Mutational trials on a minibinder against a GNAT family acetyltransferase

The target was a GNAT family acetyltransferase, a member of an enzyme family that typically transfers acetyl groups from acetyl-CoA.

Target sequence: MVQTSVLIRPATSTDADDIILLWKECGLTRPWNDPDADLHRLLDFTQAHVLVAQEQEGRLDIAGSVVAQWDGHRGWISFLCVSDRHRHDGIGTLLIEQAERWLVNKGAPAIQLLIRNDNETVTGFYRKLGYGQVPSALWQKRYDGHTRQ

Starting binder, 94 residues: GKKIREVESILEKPEGATIEKIEYVFDDTNYTVFIIVIFKLKGDKKPRKKAYPIDVKYKKGKLKVALSNILKVEVEVEDKNIKVKINGEEVILN

Predicted complex (target, then binder):
Amino acid sequence: MVQTSVLIRPATSTDADDIILLWKECGLTRPWNDPDADLHRLLDFTQAHVLVAQEQEGRLDIAGSVVAQWDGHRGWISFLCVSDRHRHDGIGTLLIEQAERWLVNKGAPAIQLLIRNDNETVTGFYRKLGYGQVPSALWQKRYDGHTRQ
Amino acid sequence: GKKIREVESILEKPEGATIEKIEYVFDDTNYTVFIIVIFKLKGDKKPRKKAYPIDVKYKKGKLKVALSNILKVEVEVEDKNIKVKINGEEVILN
């Protein structure tokens, strides 16, 4: 059910500062990453789709965001973020559903995401949306001099 | 000739707003053109945005949408080709 107070739409480059502030609020930025450069690359990448939840009344703030990416084999969701003011309003579900629609339209046979081990709340959210854990481990090699986390 | 379905809508800009920029973006997943009005109210330090969705699914020909008495927006749809004109001038979609 769509909340009448928000509208899900593609992001534009003039949303960038607001999205980065929202990512910081959600704890999605790291000191060694450049979120402005990352976001602008995603906005220009034809196999990525950045979506925002736009308030329709009141402050007219960006209330949430999500990134969908098609890698030619699977769909990926990352950077799901909902502002504290709008928690429990169903905005996360609206964002995910639109990201999924875009990925399915790209031809994705499955949509995947990573959840940090210590985030049980997020696990429950995605399980209600039909996601399940698969028996896989993430292996990483870094080239920027930072330690794996 | 051809039947063109014209849908005339008058969209209200926010009261007391000074429009700084208007953006347009097409969402081809949902066949929606978004008109994004960037503006300030008196005393604002940072611009605000309001988005107006125009559903173009199942449309052929021209759709006419007016934003107050300031803007006349025409959306031409032919298959997957979308053209937006502002007061008769074609603009580039974001």

The site on the target comprised a strand bearing Leu7, Arg9 and Pro10, the following loop and helix from Thr12 to Asp18, a stretch from Gln54 to Leu60, and a helix bearing Gln98 and Arg101. The binder faced it with its first three strands and their connecting loops.

Structures were modelled, and each change's effect on binding was judged by computation rather than measured. Every trial was made from and compared with the parent, meaning the best design at that point. Mutations always refer to the binder.

1. Glu12Asn+Lys21Phe. The interaction between the target and this variant was predicted to benefit. On the binder's first strand, Lys21 had only grazed target Thr14, whereas Phe21 packed against it, plausibly because a ring offers a broad surface to the threonine methyl group. Binder position 12, in the helix, had no lasting target contact in either form. The two effects were not separated, and both mutations were carried forward.

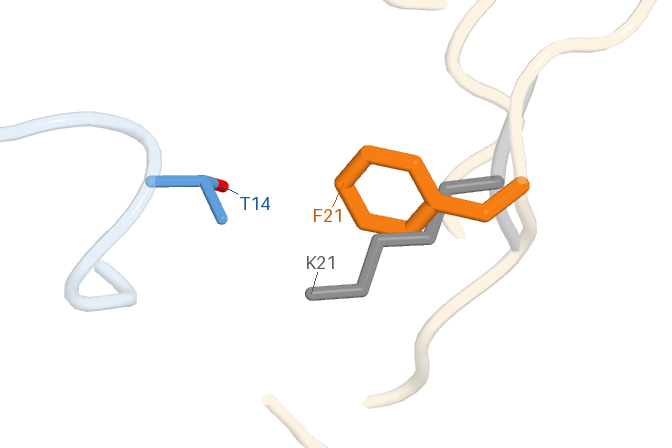
Lys21Phe beside target Thr14, with the old side chain in gray, the new one in orange and target residues in blue. Throughout, dashed lines are the polar contacts of just the one model drawn; only those that persist from model to model count as bonds in the text.

2. Ala51Val+Tyr52Phe. With these mutations, the complex was expected to form more readily. Ala51, on the binder's third strand, had scarcely reached target Leu7, Arg9 and Gln54, while Val51 rested against all three. Its added methyl groups may have filled spare room. Binder position 52 stayed out of steady contact, though an indirect contribution remained possible. This variant became the parent.

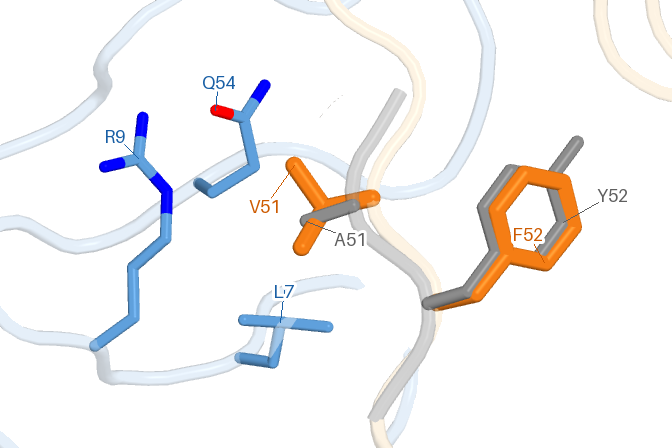
Ala51Val+Tyr52Phe with target Leu7, Arg9 and Gln54.

3. Lys50Gln+Lys62Glu. In predicted binding, this pair made the binder far inferior to the parent. Binder Lys50 had hydrogen-bonded to the backbone of target Gln56 and lain against target Leu60, roles suited to an amine on a long aliphatic stem. The shorter Gln50 only brushed both. Binder position 62, on the fourth strand, was outside the interface. The parent was kept.

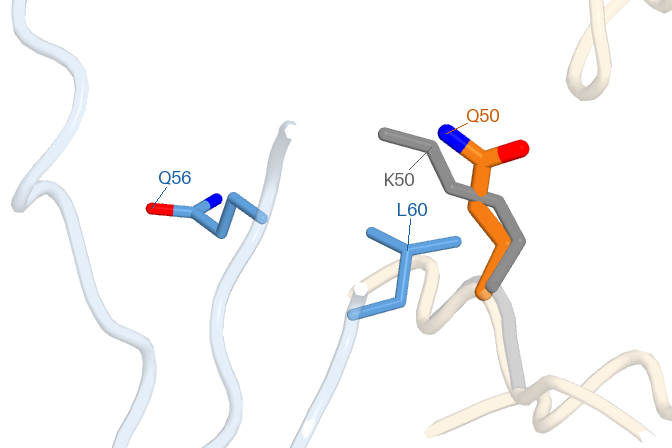
Lys50Gln with target Gln56 and Leu60.

4. Lys64Glu+Ile92Glu. The modelled interaction suffered greatly, and the pair was dropped. Neither binder position, 64 on the fourth strand or 92 in a loop, held a steady target contact before or after, so the contacts did not explain the result. Added negative charge or a disturbed binder fold were possible causes.

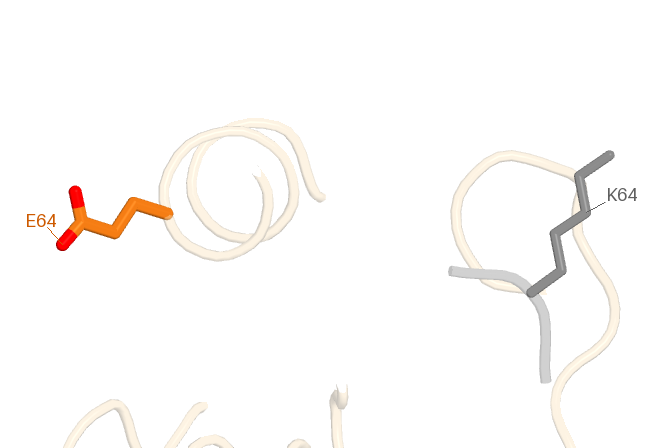
Lys64Glu, with the parent laid onto the variant's pose and no target residue near enough to draw.

5. Asn30His+Lys49Ser. The complex was predicted to form much less readily. In the binder's loop, His30 kept the hydrogen bonds to target Gln98 and Arg101 and added packing against the latter. Binder Ser49 bonded to target Gln54, but the lysine's salt bridge to target Asp15 disappeared, as did its hydrogen bonding and packing with target Thr14. That loss seemed the likelier cause. Neither mutation was retained.

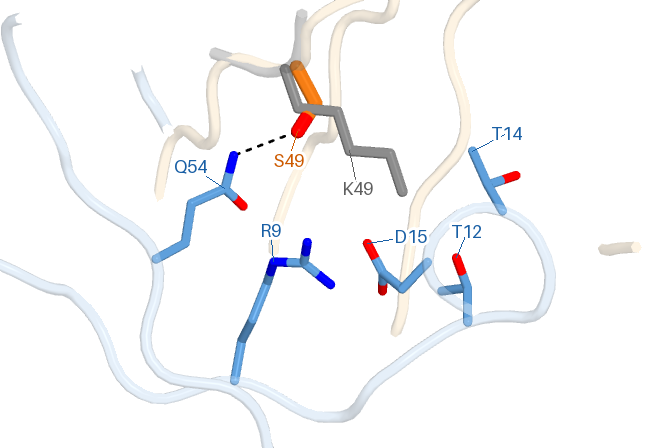
Lys49Ser with target Arg9, Thr12, Thr14, Asp15 and Gln54.

6. Phe34Gln+Lys46Tyr. In computed binding, the variant fell far below the parent and was discarded. Phe34, on the binder's second strand, had covered target Leu7, Arg9 and Pro10, and binder Lys46 had formed a salt bridge with target Asp18. The variant could not be placed reliably on the target, so its contacts were unknown. Removing a hydrophobic ring and a charge pair together may have left too little to anchor it.

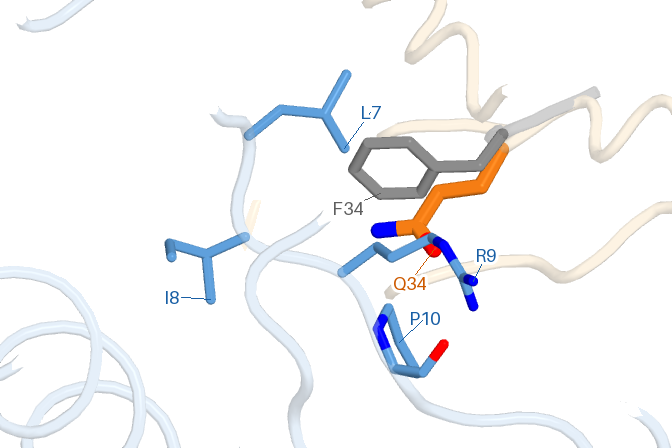
Phe34Gln, laid onto the parent's pose, with target Leu7, Ile8, Arg9 and Pro10.

7. Lys49Val+Pro53Ala. The predicted interaction suffered severely, and the binder shifted on the target. Binder Val49 lay against target Leu60 and made a main-chain hydrogen bond with target Gly58, replacing the lysine's links to target Thr14 and Asp15. Binder Ala53 lost the proline's contact with target Leu7. New packing arose around target Glu57 and Leu60, but binder Phe39, Lys46 and Lys50 lost earlier contacts, apparently a poor exchange. The parent stood.

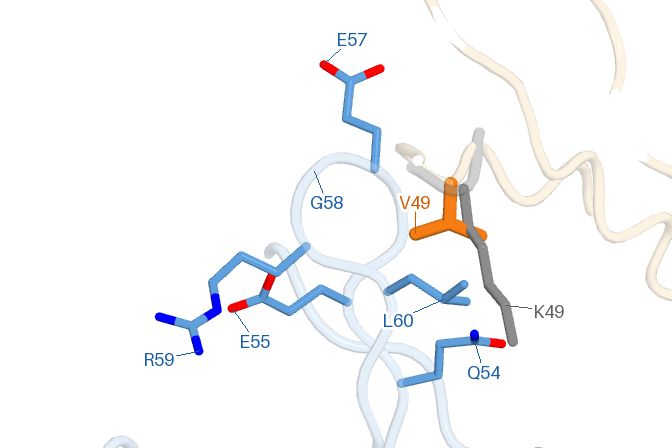
Lys49Val, with the parent laid onto the variant's pose, beside target Gln54, Glu55, Glu57, Gly58, Arg59 and Leu60.

8. Val51Ala+Glu78Gly. The complex was expected to form less readily, and the pair was set aside. Returned to alanine, binder position 51 again only skimmed target Leu7, Arg9 and Gln54, along with Gln56. This agreed with the packing explanation in trial 2, although Gly78, which had no steady target contact, could also have loosened the binder's fifth strand.

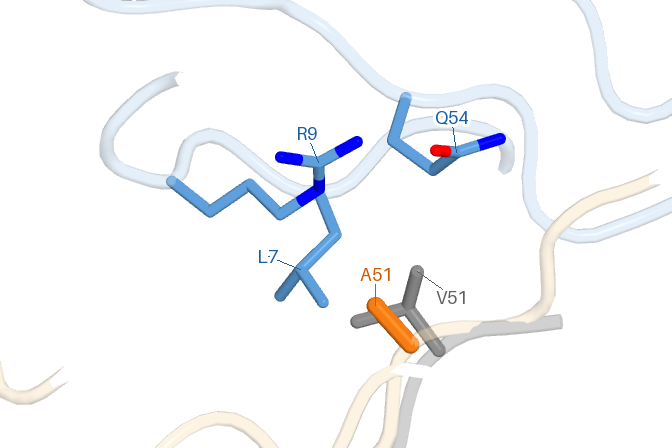
Val51Ala with target Leu7, Arg9 and Gln54.

9. Phe34Leu+Val51Ile. These mutations made the binder inferior to the parent in modelled binding. Binder Ile51 kept the valine's partners, but Leu34 held only target Arg9, giving up Leu7 and Pro10. Binder Val25, Ile36 and Pro53 also lost packing, while Lys49 gained a hydrogen bond to target Thr12. Either the missing ring or the bulkier isoleucine could have upset the fit. Neither was kept.

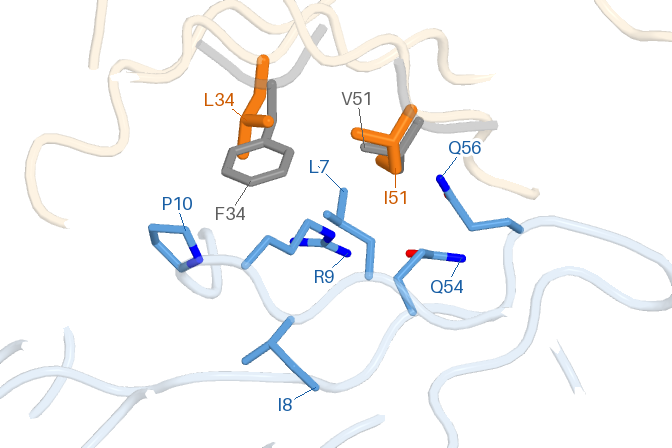
Phe34Leu+Val51Ile with target Leu7, Ile8, Arg9, Pro10, Gln54 and Gln56.

10. Ile4Ser+Arg48Glu. The computed interaction suffered, leaving the parent in place. Binder Ile4 and Arg48 had made only glancing contact with target Gly58 and Arg59, respectively. Ser4 held no steady contact, while Glu48 packed against target Leu60 and binder Phe39 ceased to. A new salt bridge between binder Lys46 and target Asp61 apparently did not compensate. Serine may also have weakened the binder's helix.

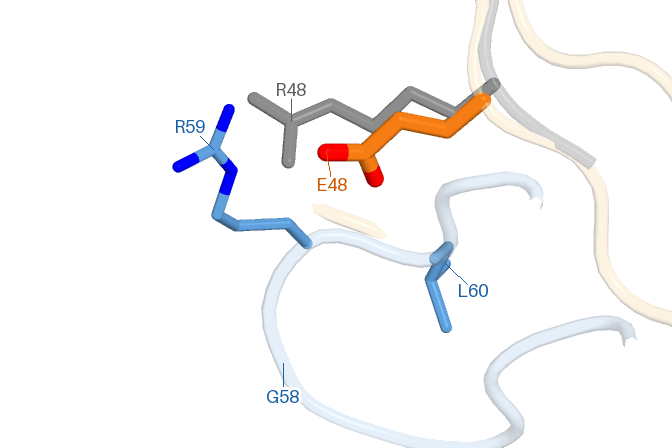
Arg48Glu with target Gly58, Arg59 and Leu60.

11. Lys3Gln+Asp27Asn. The complex was predicted to form less readily. Binder Asn27 still lay against target Pro10, and binder position 3 remained off the interface. However, binder Asn30 lost its hydrogen bonds to target Gln98 and Arg101, suggesting that the aspartate had helped position the adjoining loop. The pair was not carried forward.

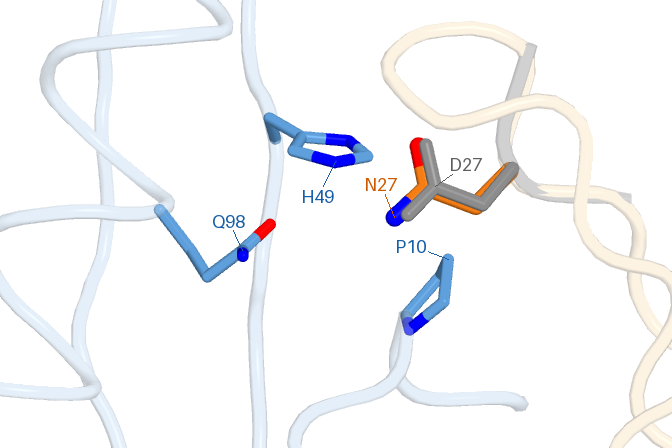
Asp27Asn with target Pro10, His49 and Gln98.

12. Glu23Gly+Val25Thr. For binding the target, this variant was predicted to be inferior to the parent and was dropped. Binder Glu23 had hydrogen-bonded to and packed against target Thr12 and Thr14, and glycine, lacking a side chain, did neither. Binder Thr25, similar in shape to valine, still met target Pro10 and Thr12. Binder Ile38 gained contact with target Thr14 as Ile36 lost target Arg9. The missing glutamate offered the simplest explanation.

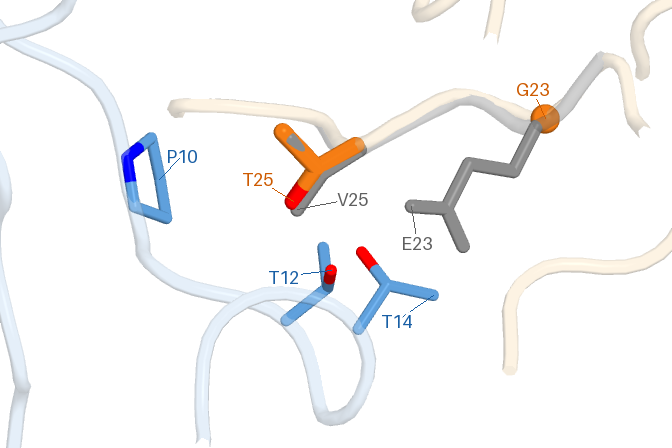
Glu23Gly+Val25Thr with target Pro10, Thr12 and Thr14.

13. Ile36Trp+Lys46Thr. The modelled interaction suffered greatly, and no trustworthy arrangement of the complex emerged. Binder Ile36 had rested on target Arg9, where tryptophan may have been too large. Threonine also removed the charge that had paired with target Asp18. As in trial 6, the loss of binder Lys46 could not be separated from a second-strand mutation. The parent was retained.

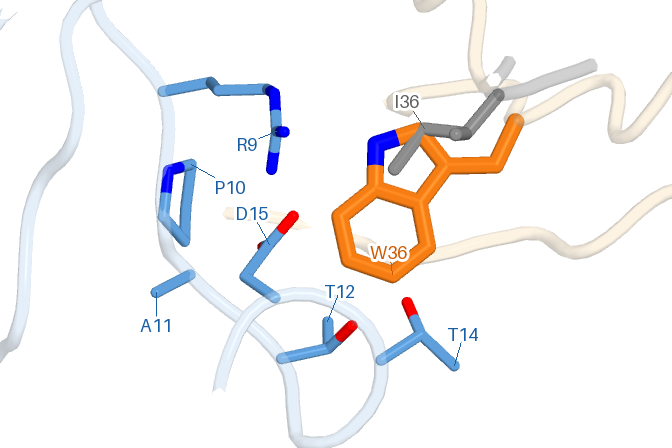
Ile36Trp with target Arg9, Pro10, Ala11, Thr12, Thr14 and Asp15.

14. Ile4Val+Asp27Ser. With this pair, the complex was expected to form far less readily. Binder Ser27 kept the packing against target Pro10, and Val4 lost only a marginal touch on target Gly58. These small differences did not account for so large a decline, although both trials that replaced binder Asp27 had fared poorly. The variant was discarded.

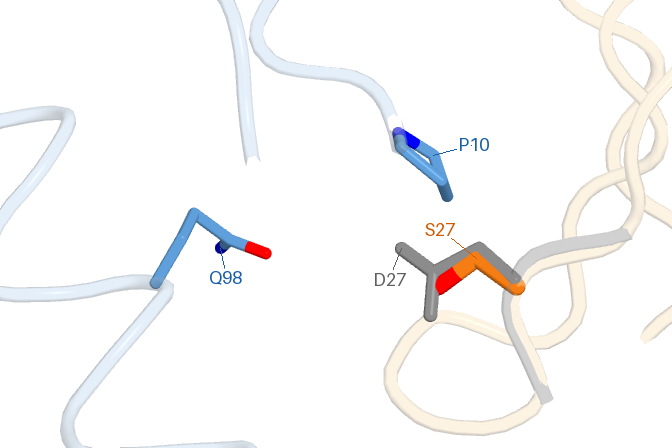
Asp27Ser with target Pro10 and Gln98.

15. Ile4Val+Glu23Asp. Predicted binding was inferior to that of the parent, which stayed in place. Binder Asp23 kept the charge but, being a methylene shorter, hardly reached target Thr12 and Thr14. Binder Ile36 lost target Arg9, and Val4 again made no steady contact. Since Ile4Val was shared with trial 14, the milder decline suggested that Glu23Asp cost less than Asp27Ser.

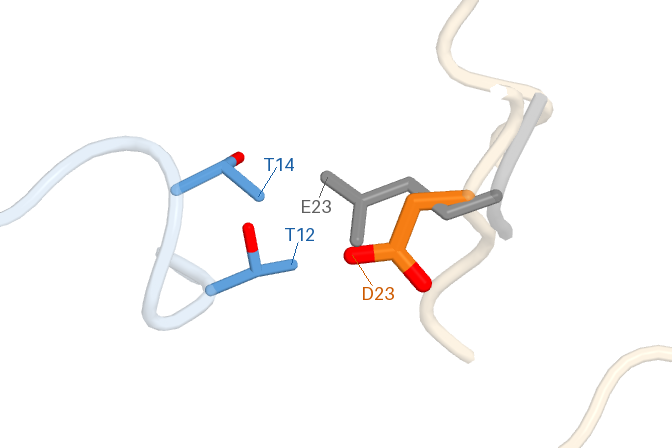
Glu23Asp with target Thr12 and Thr14.

16. Glu23Gln+Phe39Val. The interaction was predicted to suffer heavily. Binder Gln23 preserved the hydrogen bonds to target Thr12 and Thr14 but packed only against Thr12, which binder Val25 no longer did. On the binder's second strand, Val39 lost the phenylalanine's contact with target Leu60. Losing that hydrophobic pairing was a plausible cause, though the lost negative charge could also have mattered. Neither mutation was adopted.

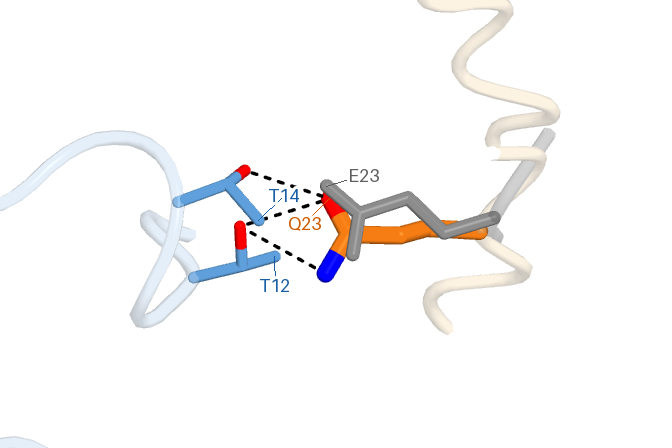
Glu23Gln with target Thr12 and Thr14.

17. Phe21Leu+Lys50Tyr. The complex was computed to form less readily, so the parent was kept. Binder Leu21 only grazed target Thr14, against which binder Ile38 now packed. Binder Tyr50 retained contact with target Leu60 but lost the hydrogen bond to the backbone of target Gln56. The retained packing might explain why the decline was smaller than with Gln50 in trial 3, although the accompanying mutations differed.

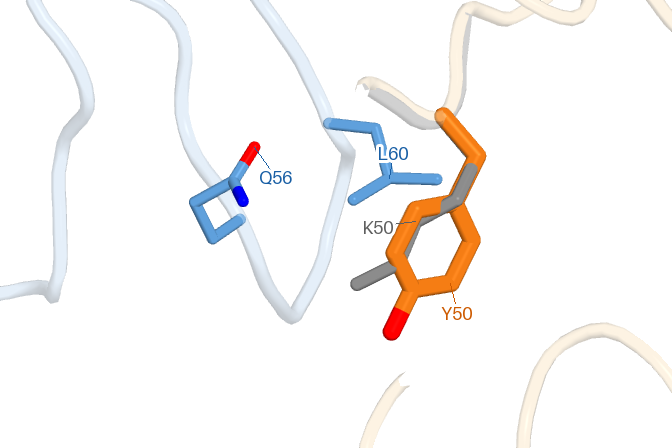
Lys50Tyr with target Gln56 and Leu60.

18. Phe21Ser+Lys49His. In modelled binding, the pair left the binder inferior to the parent and was not kept. Binder His49 still packed and hydrogen-bonded with target Thr14, and its backbone bonded to target Gln54, but it formed no salt bridge with target Asp15. Binder Ser21 lost target Thr14, which binder Ile38 picked up, and Glu23 lost its hydrogen bonds to both target threonines. Either mutation could have weakened this cluster.

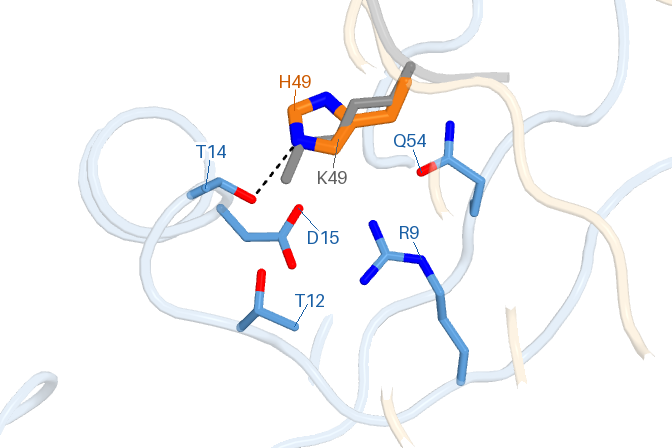
Lys49His with target Arg9, Thr12, Thr14, Asp15 and Gln54.

The best design overall came from trial 2 and carried Glu12Asn+Lys21Phe+Ala51Val+Tyr52Phe. Its predicted binding was far better than that of the starting binder, and its interface was modelled with confidence.

Final binder: GKKIREVESILNKPEGATIEFIEYVFDDTNYTVFIIVIFKLKGDKKPRKKVFPIDVKYKKGKLKVALSNILKVEVEVEDKNIKVKINGEEVILN

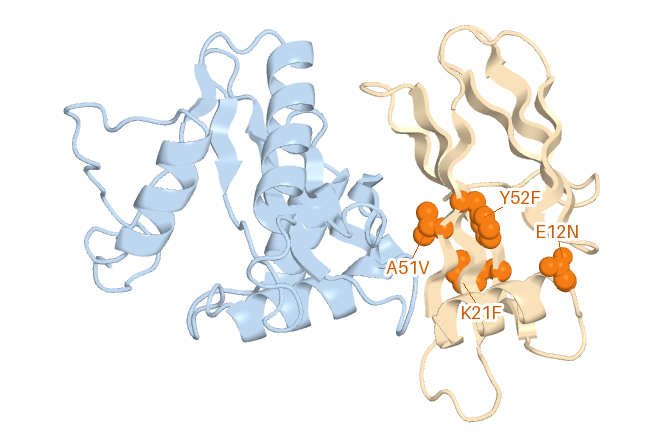
The whole final complex, with the target in pale blue, the binder in pale orange and the side chains that differ from the start as orange spheres.

Because all mutations came in pairs, the preferences at individual positions remained inferences. The predictions favored a closely fitted hydrophobic surface over target Leu7, Arg9 and Pro10, supplied by the binder's aromatic Phe34 and its compact Val25, Ile36, Val51 and Pro53. They also favored aromatic rings on either side, with binder Phe21 against target Thr14 and binder Phe39 against target Leu60.

Around that packing, the predictions favored polar side chains with enough reach and a suitable charge. Binder Glu23 served target Thr12 and Thr14, binder Lys49 served target Thr14 and Asp15, binder Lys46 paired with target Asp18, and binder Lys50 spanned target Leu60 and the Gln56 backbone. Aspartate was preferred at binder position 27, beside the loop where Thr29 met target Arg101 and Asn30 bonded to target Gln98 and Arg101.

The predictions argued against shrinking the contacting rings, shortening or neutralizing these charged side chains, and placing a very bulky residue at binder position 36. They also cautioned against treating positions outside the interface as free to change, since glutamates at binder positions 64 and 92 together sharply lowered predicted binding.